Designing a minibinder against a Salipiger bermudensis monooxygenase

A phenylalanine on one of the target's strands lies against two helices of the starting binder, amid a site made of strands, helices and the chain's tail. The target is an antibiotic biosynthesis monooxygenase from Salipiger bermudensis, and the binder has 87 residues. Every structure and binding effect described here is predicted by computation, not measured.

Target sequence: MYKFIITIDCQPGTRAKILARAPEAQRATRAEPGCIAYDFFTCTDDPDRLVFVESWADEAAHAFHMEQAHTRDFIAFHEQFHRSLTFETINVAG

Starting binder: MKFKLDFKKYGLDLSEEEQEEITNTADDAFEERSKGSKDPEKLEKAYQVVEKKLQEILQEMGFSIFNIMKLAMHLLKLFKKYLKELQ

Each candidate makes changes to the parent, the best design so far, and is compared with it. Changes carry forward only when the candidate becomes the parent.

Problem. In binder helix 3, F66 rests against target M66, R72 and I75. What does F66→Y do?

Solution. Computed binding goes up, and this candidate becomes the parent. Tyrosine keeps those contacts and adds a hydrogen bond to the target M66 backbone, the likely source of the gain. Binder K70 also forms a salt bridge with target E67.

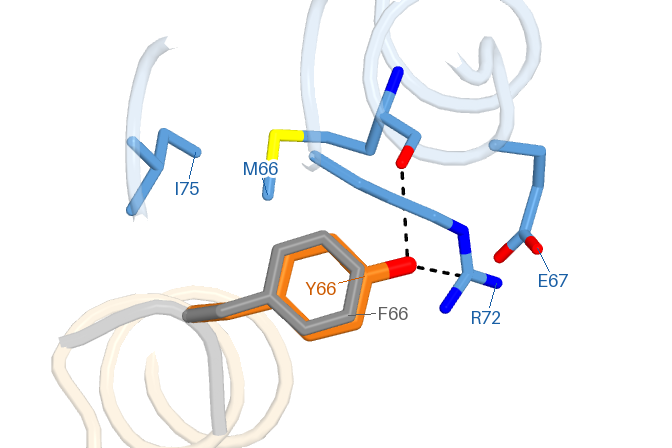
F66→Y beside target M66, E67, R72 and I75, with the old side chain gray, the new one orange and target residues blue. These views use one predicted model apiece and draw its polar contacts as dashes; a bond that most other predictions lack is treated as absent in the text.

Problem. Binder I65, in helix 3, touches target I75, E79, H82 and L85. How does I65→T fare?

Solution. Computed binding holds steady. Threonine loses target H82 but adds a hydrogen bond to E79, plausibly an even trade.

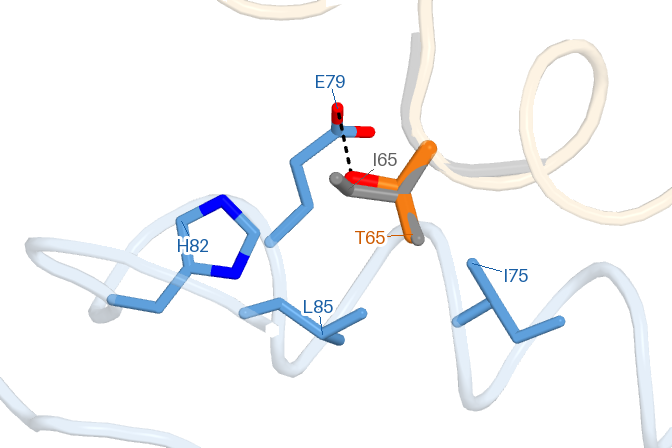
I65→T with target I75, E79, H82 and L85.

Problem. Binder Q55, in helix 2, touches target F87 and hydrogen-bonds to its backbone, while binder Y66 covers target M66, R72 and I75. What follows from Q55→E/Y66→N?

Solution. The modelled interface deteriorates sharply, leaving no reliable binding arrangement. Losing an amide hydrogen-bond donor, an aromatic ring or both could be responsible.

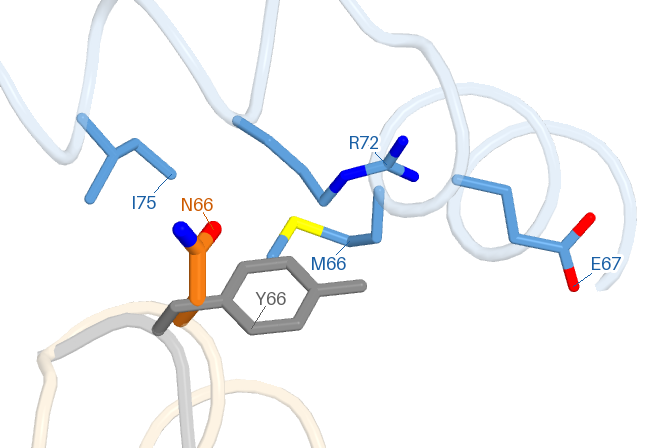
Y66→N with target M66, E67, R72 and I75.

Problem. Binder E51, in helix 2, touches target E88 and hydrogen-bonds to T89. The binder's loop residue S64 grazes target E79. What about E51→L/S64→N?

Solution. Computed binding is about the same. Leucine only brushes target F87 and T89, and asparagine stays peripheral. Binder Q48 gains a hydrogen bond to target T89, perhaps compensating.

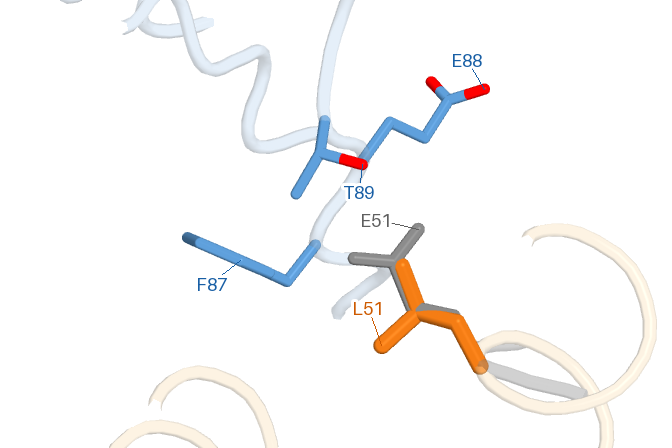
E51→L with target F87, E88 and T89.

Problem. Binder I65 lies against target I75, E79, H82 and L85, and binder M73, in helix 3, against target Y2, F4, H62 and F87. How does I65→V/M73→F compare?

Solution. The modelled interface is no better or worse. Valine loses target H82, and phenylalanine retains only F4 and H62. Both remain hydrophobic, which may suffice.

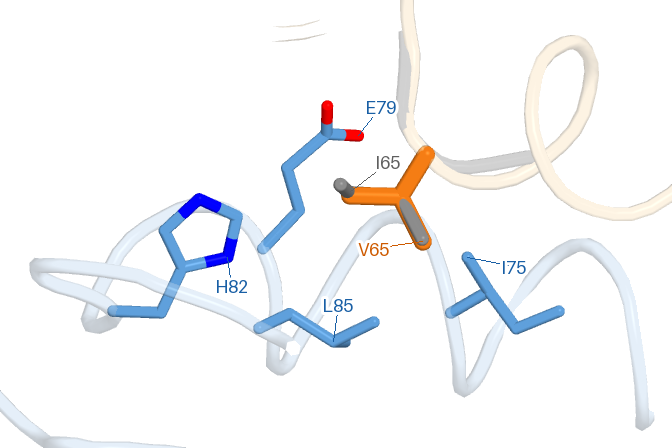
I65→V with target I75, E79, H82 and L85.

Problem. In binder helix 3, K70 touches target M66 and pairs with E67, while F79 covers target V92. What does K70→R/F79→D do?

Solution. Computed binding goes down steeply. Arginine lacks the salt bridge, aspartate makes no lasting contact, and binder E44 and Y47 also let go of target V92. A charge in place of the ring may disrupt this hydrophobic cluster, though neither change is isolated.

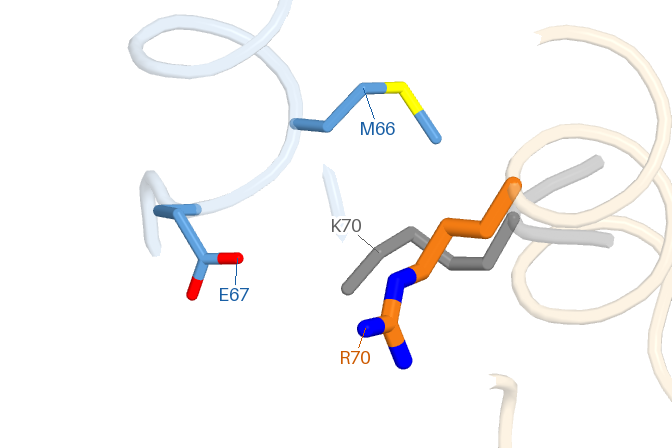
K70→R with target M66 and E67.

Problem. Binder Q55 bonds to the target F87 backbone, and binder K70 pairs with target E67. What happens with Q55→V/K70→I?

Solution. Little changes in computed binding. Both polar links vanish, so neither seems essential. Isoleucine still touches target M66, and new packing of binder E51 and Q59 against target F87 and L85 may offset the losses.

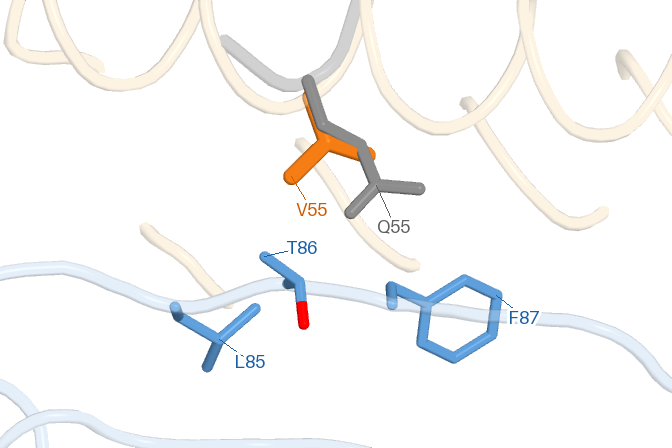
Q55→V with target L85, T86 and F87.

Problem. Binder S64 skims target E79, and binder K77, in helix 3, forms a salt bridge with target E59. How does S64→K/K77→R fare?

Solution. The modelled interface improves, and both changes enter the parent. Arginine keeps the bridge and also lies against target E59, while lysine remains marginal near target E79. Either could be helping beside these acidic residues.

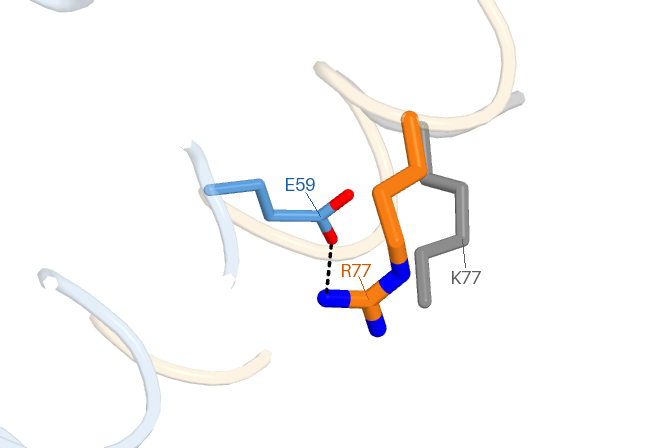
K77→R with target E59.

Problem. Binder E51 hydrogen-bonds to target T89, and binder F79 rests on target V92. What comes of E51→K/F79→A?

Solution. Computed binding goes far down. Lysine merely skims the target strand, and alanine does not hold V92. Since leucine was tolerated at binder position 51, suspicion falls on the lost ring, although the charge reversal may contribute.

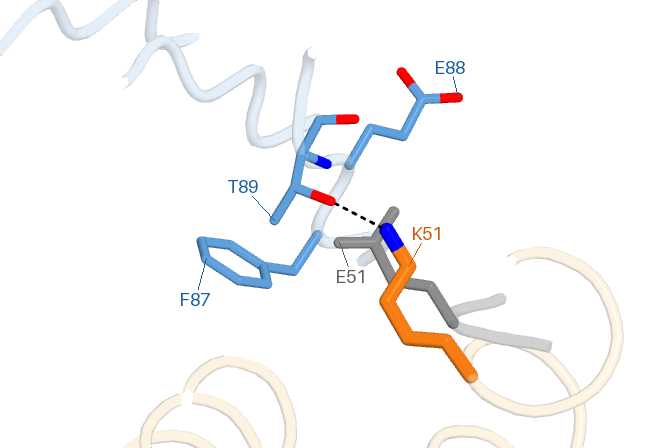
E51→K with target F87, E88 and T89.

Problem. Binder Q48, in helix 2, bonds to the target T89 backbone, and binder L83, in helix 3, touches target A93. What does Q48→Y/L83→I do?

Solution. The modelled interface stays level. Tyrosine keeps the bond and reaches target N91 and V92, but isoleucine eases away from A93. Binder E44 also loses hydrogen bonds to the target's tail, so gains and losses may cancel.

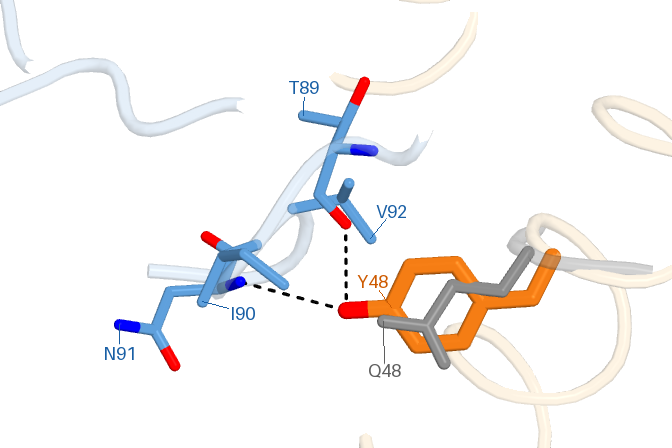
Q48→Y with target T89, I90, N91 and V92.

Problem. Binder Q55 and A72, the latter in helix 3, both touch target F87. What about Q55→I/A72→S?

Solution. Computed binding scarcely moves. Both replacements still touch target F87, and packing apparently makes up for glutamine's hydrogen bond.

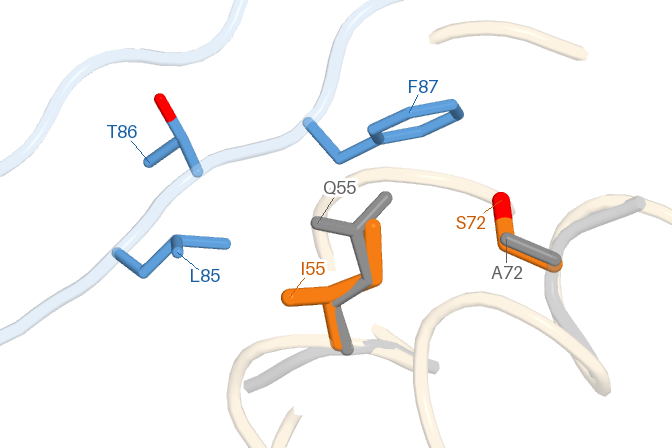
Q55→I/A72→S with target L85, T86 and F87.

Problem. In binder helix 3, Y66 meets target M66, R72 and I75, and L76 nestles among target Y2, F4, T89 and V92. How does Y66→I/L76→Q compare?

Solution. There is a large deterioration in the modelled interface. Isoleucine keeps only target M66, without tyrosine's hydrogen bonds, and glutamine loses target F4 and V92. Both probably fit their nonpolar surroundings less well, but their shares cannot be separated.

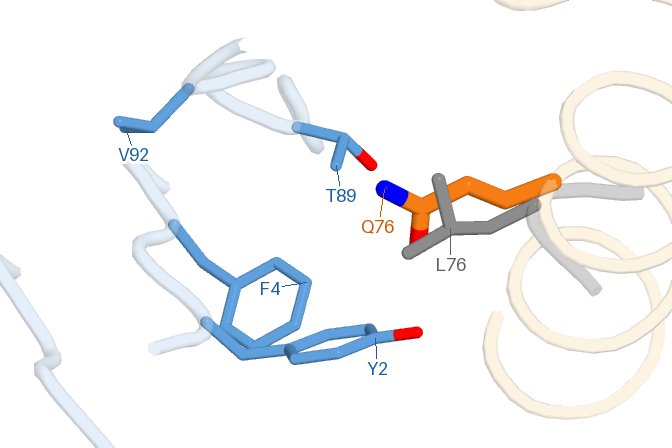
L76→Q with target Y2, F4, T89 and V92.

Problem. Binder Q59, in helix 2, hydrogen-bonds to the target L85 backbone. What follows from Q59→E?

Solution. Computed binding goes down. The bond disappears, probably because glutamate, though similar in shape, cannot donate hydrogen to a backbone carbonyl.

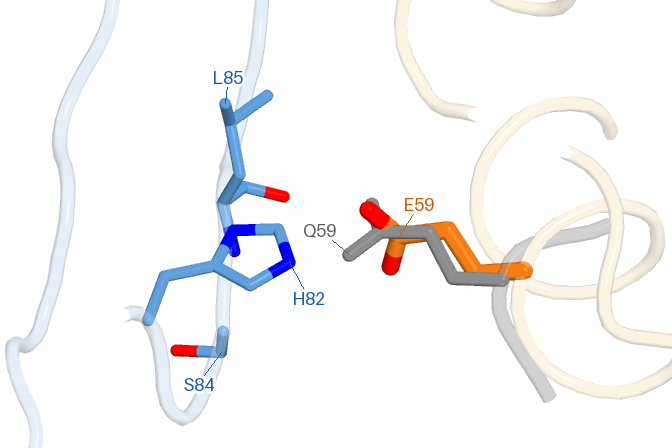
Q59→E with target H82, S84 and L85.

Problem. In binder helix 3, M69 touches target M66 and F87, while K80 touches target Y2 and bonds to the V92 backbone. What does M69→R/K80→R do?

Solution. Computed binding goes up, making this the new parent. Binder R69 preserves methionine's contacts and adds a salt bridge to target E54. Binder R80 adds hydrogen bonds to target Y2 and the N91 backbone, although binder E44 loses its bonds to the tail. Arginine's long stem and polar tip seem to suit both places, and the credit cannot be divided.

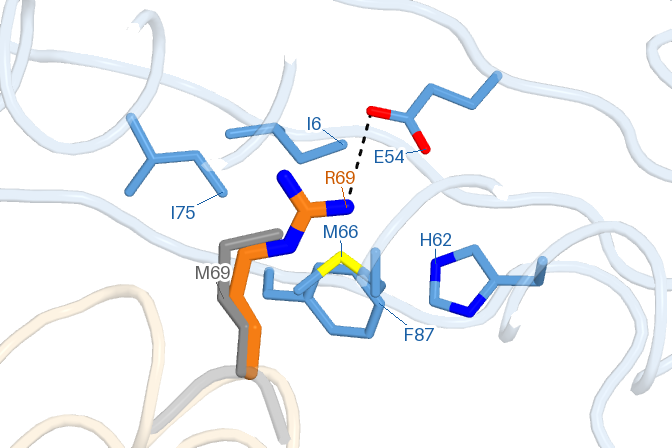
M69→R with target I6, E54, H62, M66, I75 and F87.

Problem. Binder Q48 and E51 both hydrogen-bond to target T89. How does Q48→W/E51→Y fare?

Solution. The modelled interface deteriorates greatly. Tryptophan settles against target E88 and tyrosine bonds to the F87 backbone, so neither holds T89. The paired bulky rings may shift helix 2 along the strand.

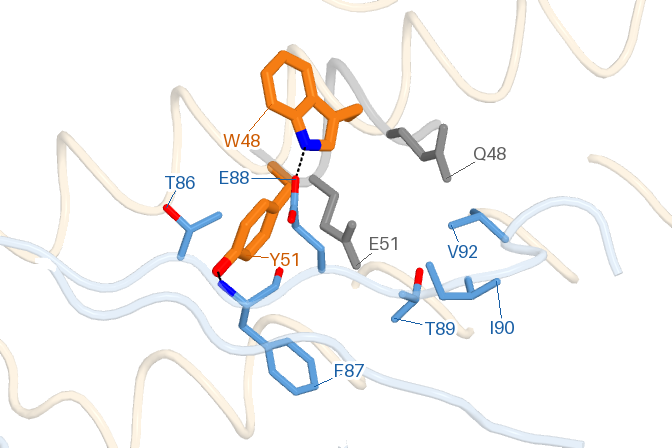
Q48→W/E51→Y with target T86, F87, E88, T89, I90 and V92.

Problem. In binder helix 2, E44 touches target V92 and A93, and Q55 bonds to the target F87 backbone. What happens with E44→D/Q55→E?

Solution. Computed binding goes down drastically, and the binder has no dependable placement. Q55→E has now accompanied two such collapses, whereas valine and isoleucine were tolerated there. Negative charge beside this strand is the suspect, though it is never tested alone.

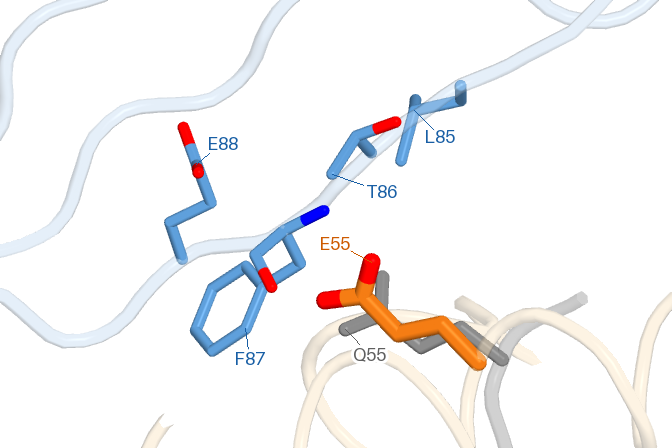
Q55→E overlaid on the parent's pose, with target L85, T86, F87 and E88.

Problem. Binder I65 contacts target I75, E79, H82 and L85, and binder L83 contacts target A93. What comes of I65→T/L83→S?

Solution. Computed binding is essentially unchanged. Threonine again hydrogen-bonds to target E79, while serine loses A93, suggesting that this outlying contact matters little.

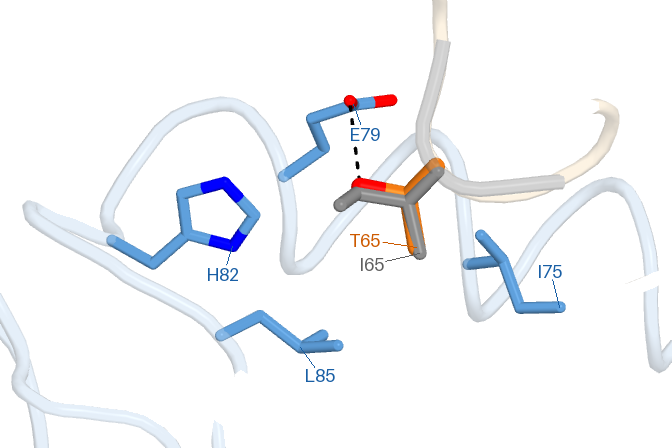
I65→T with target I75, E79, H82 and L85.

Problem. The binder's loop residue F63 grazes target E79, and binder M73 sits among target Y2, F4, H62 and F87. What does F63→H/M73→S do?

Solution. The modelled interface deteriorates severely, with no trustworthy docking. Serine probably leaves the aromatic patch unfilled, unlike methionine or phenylalanine, but histidine could also disturb the binder's loop.

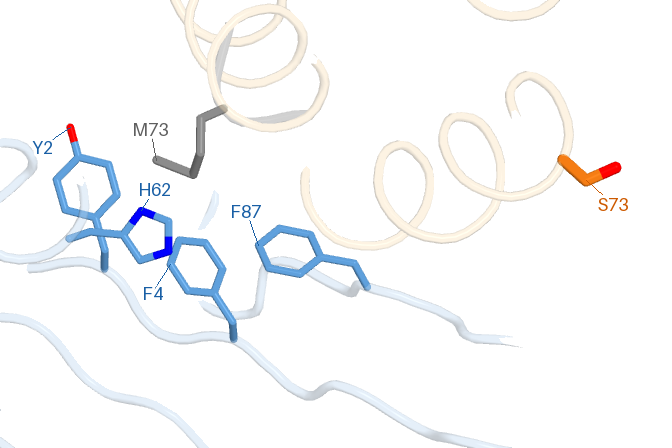
M73→S overlaid on the parent's pose, with target Y2, F4, H62 and F87.

Problem. Binder K64 has only slight contact with target E79. How does K64→Y compare?

Solution. Down goes computed binding, by a wide margin, and no convincing complex emerges. The contacts do not explain this, and lost charge alone seems insufficient, since serine and asparagine were both accommodated here.

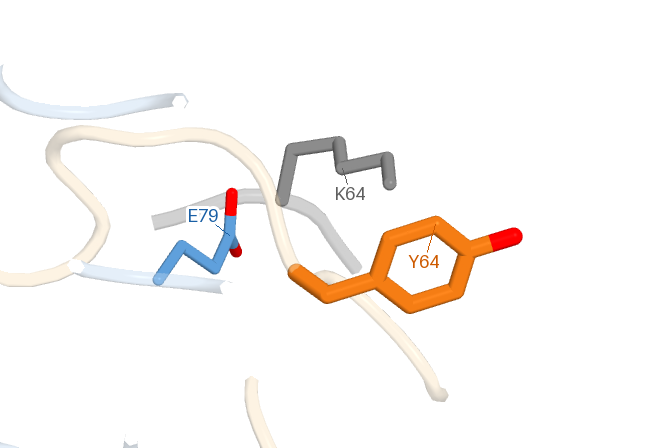
K64→Y overlaid on the parent's pose, with target E79.

The best design carries S64→K/F66→Y/M69→R/K77→R/K80→R. Its computed binding is far above that of the start, and its interface is modelled with confidence.

Final binder: MKFKLDFKKYGLDLSEEEQEEITNTADDAFEERSKGSKDPEKLEKAYQVVEKKLQEILQEMGFKIYNIRKLAMHLLRLFRKYLKELQ

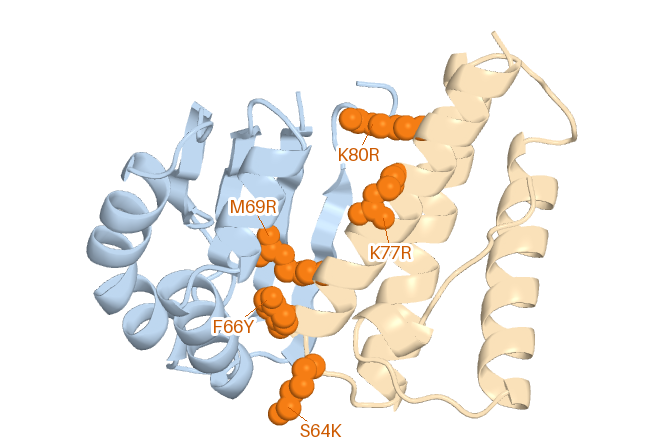
The final complex, with the target pale blue, the binder pale orange and side chains that differ from the start as orange spheres.

The predictions favor a hydrophobic center on binder helix 3: methionine or phenylalanine at 73 against the target's aromatic patch, with L76 and F79 covering target V92. Tyrosine at binder position 66 supplies both packing and hydrogen bonding, and is the only improvement traced to a single change. Arginines at binder positions 69, 77 and 80, introduced in paired changes, suit target E54, E59 and Y2 with the nearby tail.

Along the target strand from L85 to T89, the predictions favor keeping binder Q59, an uncharged residue at 55, and hydrogen bonding to the target from 48 or 51. Binder positions 65 and 83 appear forgiving. They argue against glutamate at 59 and tyrosine at 64 and, less certainly because the changes came in pairs, against glutamate at 55, bulky rings at both 48 and 51, and small or polar replacements at 66, 73, 76 and 79.